A binder at this site had to cover exposed hydrophobic side chains while accommodating the acidic and basic groups crowded around them. The target was the [ribosomal protein bS18]-alanine N-acetyltransferase from Rhodobacterales, possibly a single domain of it, and the binder was a 115-residue nanobody. All structures and binding effects described here were computed, and however reasonable they look, none was measured.

Target sequence: MNTLPQPSEFAHIHALAFRESRPWEAAEFEALLQSPYVFWVGDSHGFALGRALAGESELLTIAVRPEFQQKGIGRRLMAAYHEKAAECEATQFFLEVSRDNKAAINLYKSCDYRTTTSRKGYYLRPDGQRVDALIMARDTT

Starting nanobody: QVQLQESGGGLVQAGGSLRLSCAASGSIISEYFTTWYRQAPGKQREWVATMAVLGRIAYASSVEGRFTLSRDNAKNTVYLQMNSLKPEDTAVYYCNLIERRDEYWGQGTQVTVSS

Numbering ran sequentially along each chain, without an antibody scheme. Initially, the nanobody's CDR1 and CDR2 lay against target strands carrying L53, E56 and F94, while CDR3 reached the charged target residues R51, E58, E96 and E28. Every substitution was made in the nanobody and compared with the baseline, the best design up to that point.

The first design was L54V, in CDR2. The leucine lay against target E56, Q92, F94 and A137, and its backbone hydrogen-bonded to E56. Computed binding went down sharply. The complex could not be modelled reliably, but the shorter, β-branched valine probably could not reach as far into this patch.

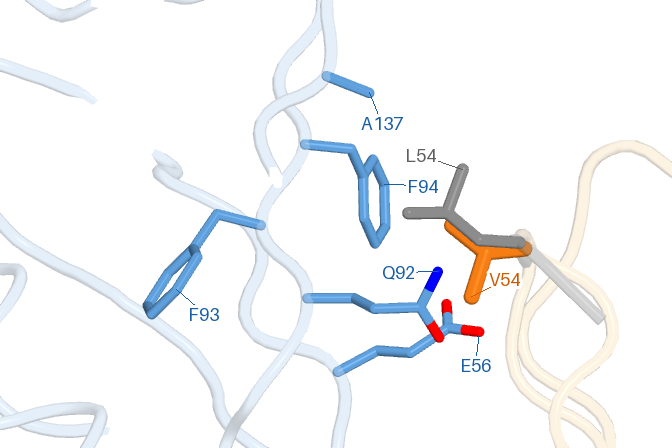
L54V laid onto the baseline pose near target E56, Q92, F94 and A137, with the old side chain gray, the new one orange and target residues blue. Only one of the repeated predictions is pictured each time, with dashes for its possible hydrogen bonds; the description keeps to bonds found in a majority of the models.

V53P changed the neighboring valine, which touched target F94 and made a backbone hydrogen bond to E56. This design was predicted to bind more tightly and became the baseline. Proline kept the F94 contact but, lacking an amide hydrogen, gave up the bond. Binder F33 gained contact with target R51, while binder E31 lost its backbone bond and packing with R119. The ring may have held CDR2 in a shape suited to the site.

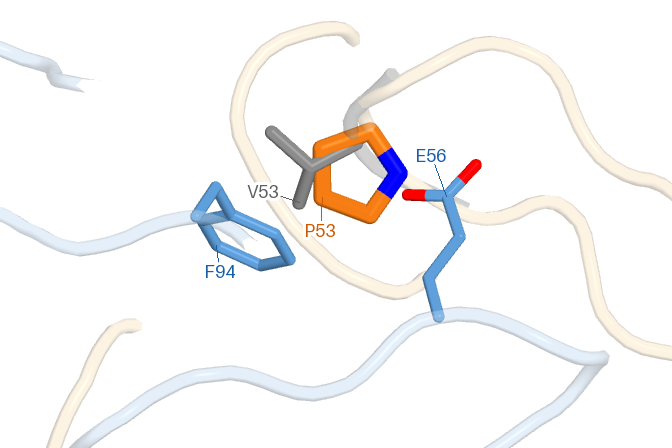
V53P beside target E56 and F94.

A58F enlarged a CDR2 alanine that rested on the target's loop residue A54. Computed binding fell steeply, and no dependable pose emerged. The chains probably approached too closely here to admit a phenyl ring.

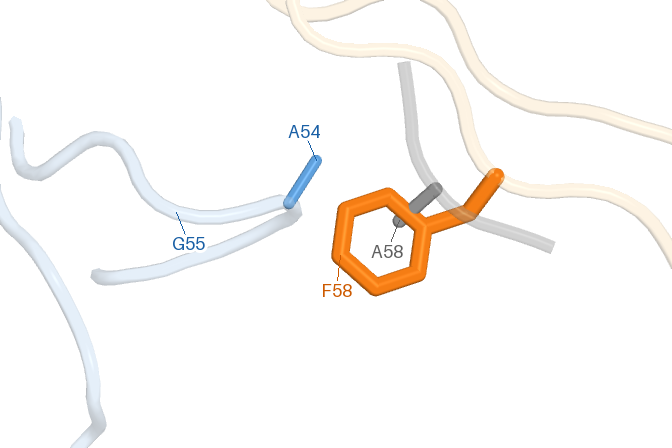
A58F near target A54 and G55.

In CDR1, F33H replaced a ring that spanned target R51, L53, E56 and F94. The design was predicted to bind far more weakly. Histidine still touched L53 and F94 and hydrogen-bonded to the L53 backbone, but no longer reached R51 or E56. The new bond apparently did not repay the burial of a polar ring against hydrophobic side chains.

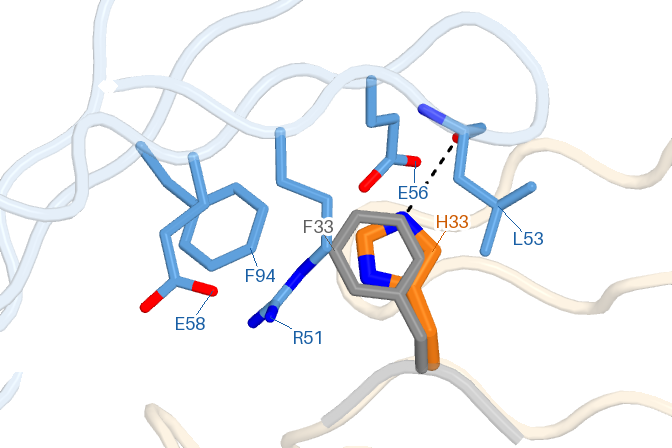
F33H among target R51, L53, E56, E58 and F94.

A52H altered the CDR2 alanine lying against target E56. Computed binding went down by a large margin. The model gave no trustworthy arrangement, though an imidazole could well have crowded the place where the CDR2 backbone gripped that glutamate.

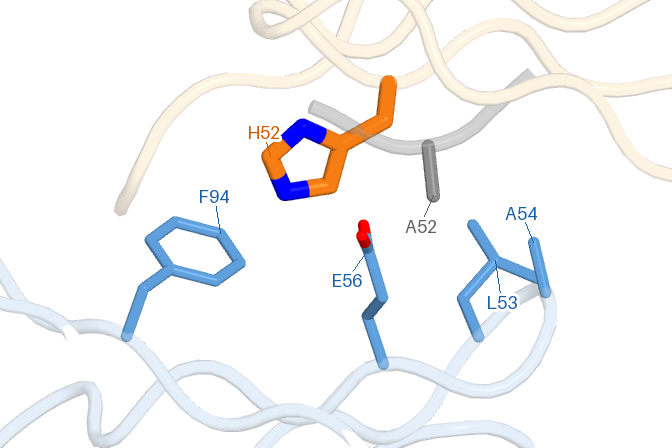
A52H near target L53, A54, E56 and F94.

F33N returned to the phenylalanine covering target R51, L53, E56 and F94. Weaker binding was predicted. Asparagine touched only L53, and binder T50 lost its own contact with that leucine. Both replacements suggested a need for a broad nonpolar face, although the contacts did not explain why histidine had fared worse.

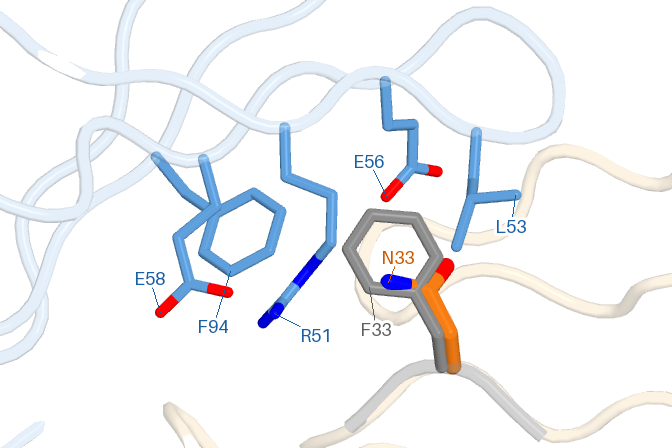
F33N with target R51, L53, E56, E58 and F94.

L54G removed the side chain that met target E56, Q92, F94 and A137. The result was a large drop in computed binding. Glycine kept only the backbone bond to E56. Elsewhere, binder Y32 gained a hydrogen bond to target E96 and binder E99 a salt bridge to R119, while the bond between the two chains' Y37 residues disappeared. The added polar contacts seemed a poor exchange for the leucine's packing.

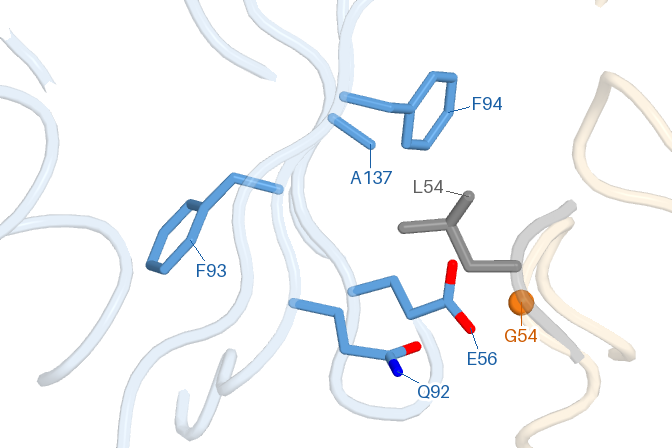
L54G near target E56, Q92, F94 and A137.

E99R reversed the charge of a CDR3 glutamate that had no lasting contact with the target. Computed binding went up, making V53P+E99R the baseline. The arginine formed a salt bridge with target E96 and a hydrogen bond with Y122. Binder F33 now touched target E58, and binder R100 traded its E58 salt bridge for a backbone bond to that residue and a hydrogen bond to Y123. Binder Y32 lost its bond to R119, and binder R101 its contact with L32. Placing a cation where an anion had faced acidic residues was the likely benefit.

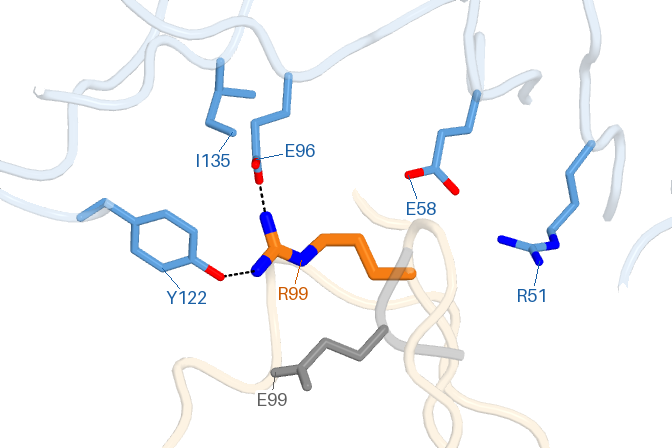
E99R among target R51, E58, E96 and Y122.

P53Q exchanged the proline resting on target F94 for a flexible polar residue. It was predicted to bind more weakly. Glutamine touched F94 and restored the backbone bond to E56, but binder F33 lost target E58 and binder L54 lost Q92. The proline's constraint appeared to be worth more than that bond.

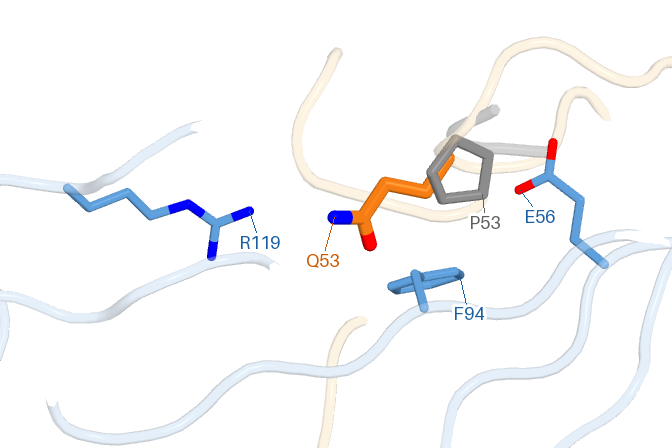
P53Q near target E56, F94 and R119.

With L54D, a carboxylate replaced the leucine contacting target E56, Q92, F94 and A137. Computed binding went down heavily, and the pose was too uncertain to read. Aspartate would presumably have been costly to bury and repelled by E56. Like valine and glycine, it also lacked leucine's nonpolar reach.

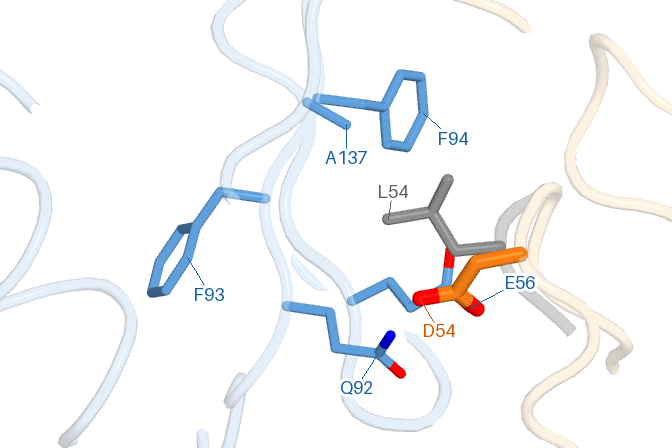
L54D laid onto the baseline pose near target E56, Q92, F94 and A137.

I98W enlarged the CDR3 isoleucine that leaned on target R51. This design was predicted to bind more weakly. Tryptophan kept R51 and reached the helix residue L32, while binder F33 lost target E58. The indole may have gained its extra contact by disturbing the fit nearby.

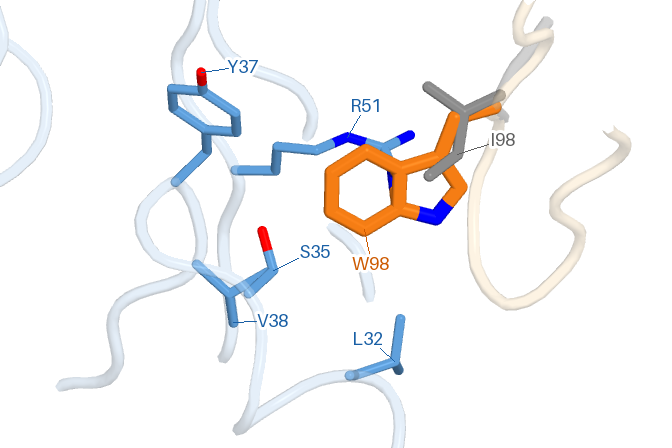
I98W near target L32, Y37 and R51.

P53A put a methyl group in place of the ring touching target F94. Much weaker binding was predicted. Alanine retained F94 and regained the backbone bond to E56, so the contacts did not account for the loss. A freer loop with less side-chain surface was one possible cause.

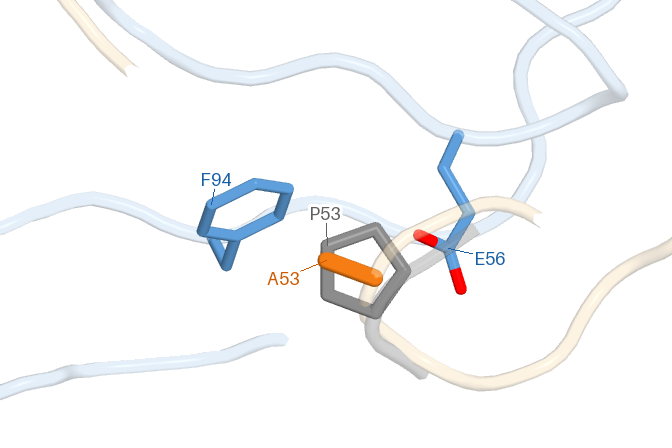
P53A beside target E56 and F94.

I98Q tried a polar residue in place of the isoleucine against target R51. Computed binding was essentially unchanged, and the baseline stood. Glutamine made the same contact, suggesting that this position tolerated polarity better than tryptophan's bulk.

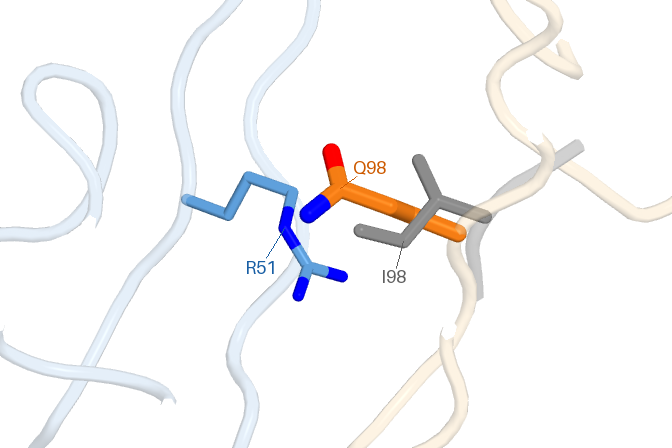
I98Q beside target R51.

R100K changed a CDR3 arginine that paired with target E96, hydrogen-bonded to Y123, and bonded through its backbone to R51 and E58. Predicted binding stayed about level, so arginine was retained. Lysine preserved the salt bridge and backbone bonds, lost Y123 and picked up W24. Charge and backbone placement probably mattered more than the guanidinium group itself.

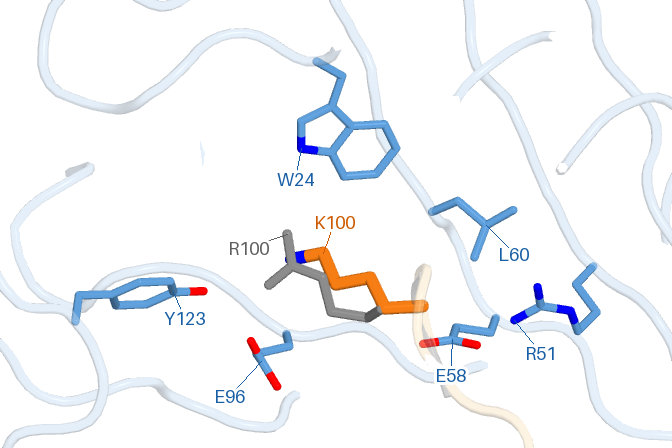
R100K among target W24, R51, E58, E96 and Y123.

I57L altered a CDR2 isoleucine that only grazed target A54. Computed binding hardly moved, and the substitution was not kept. Leucine made no persistent target contact, consistent with a peripheral position. Binder F33 lost target E58 here too, so that contact alone was unlikely to explain the earlier declines.

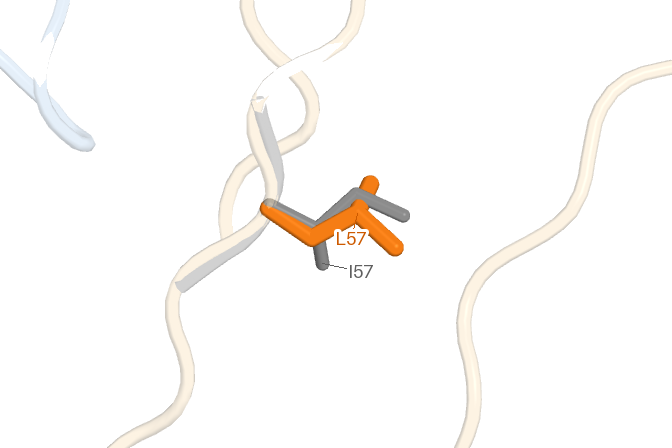
I57L, with no target residue close enough to be drawn.

P53R introduced a positive charge at the proline lying on target F94. Computed binding went down. Arginine kept F94, bonded to E56 through its backbone and formed a salt bridge with E96. Binder R99 gained packing against Y122, but binder R100 lost its E96 bridge and F33 lost E58. The new arginine seemed merely to take over an existing partner while sacrificing the proline's rigidity.

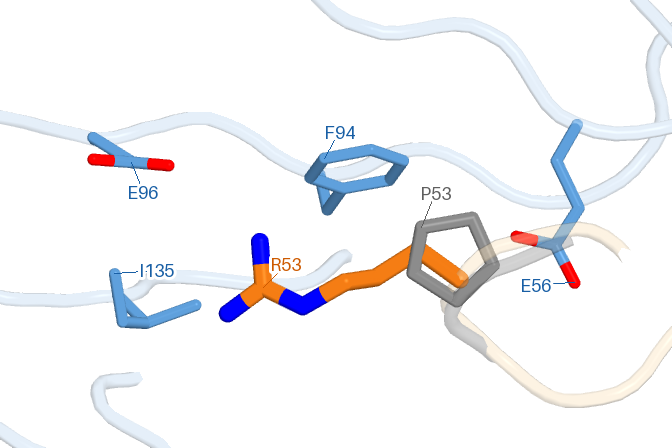
P53R near target E56, F94 and E96.

I57T placed a small polar residue at the isoleucine skimming target A54. The design was predicted to bind about as well as the baseline and was not carried forward. Threonine brushed A54 just as lightly, again implying that this side chain contributed little.

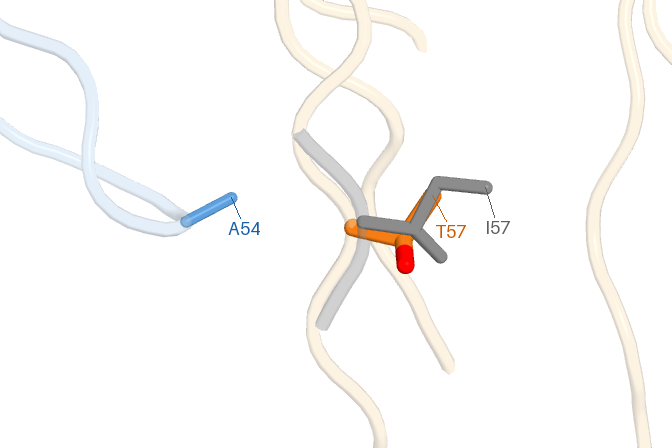
I57T beside target A54.

The best design overall was V53P+E99R, which was predicted to bind more tightly than the starting nanobody and had a confidently modelled interface.

Final sequence: QVQLQESGGGLVQAGGSLRLSCAASGSIISEYFTTWYRQAPGKQREWVATMAPLGRIAYASSVEGRFTLSRDNAKNTVYLQMNSLKPEDTAVYYCNLIRRRDEYWGQGTQVTVSS

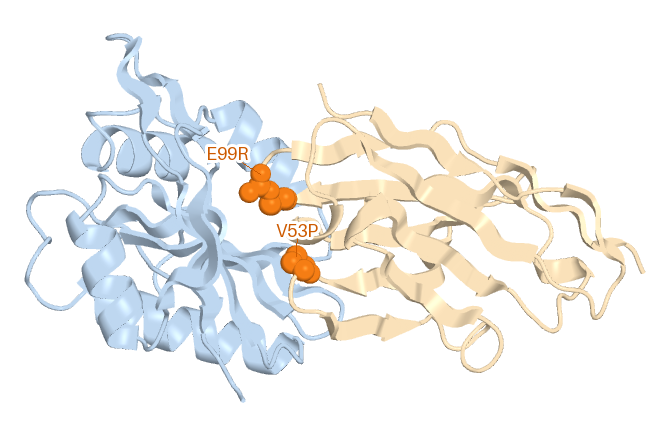
The final complex, with the target pale blue, the nanobody pale orange and the side chains that differ from the start as orange spheres.

The predictions favored nonpolar cover around target L53 and F94, supplied by phenylalanine at binder position 33 and leucine at 54. They favored proline at 53 and small alanines at 52 and 58, flanking the stretch of binder backbone, residues 54 to 56, that hydrogen-bonded to target E56. Toward target E96 they favored positive charge, with arginine at binder position 99 and either arginine or lysine at 100. Binder position 57 accepted leucine or threonine, and 98 accepted glutamine. The changes they argued against were smaller or polar residues at 33 and 54, rings at 52 and 58, tryptophan at 98, and giving up the proline, even for an extra hydrogen bond or salt bridge.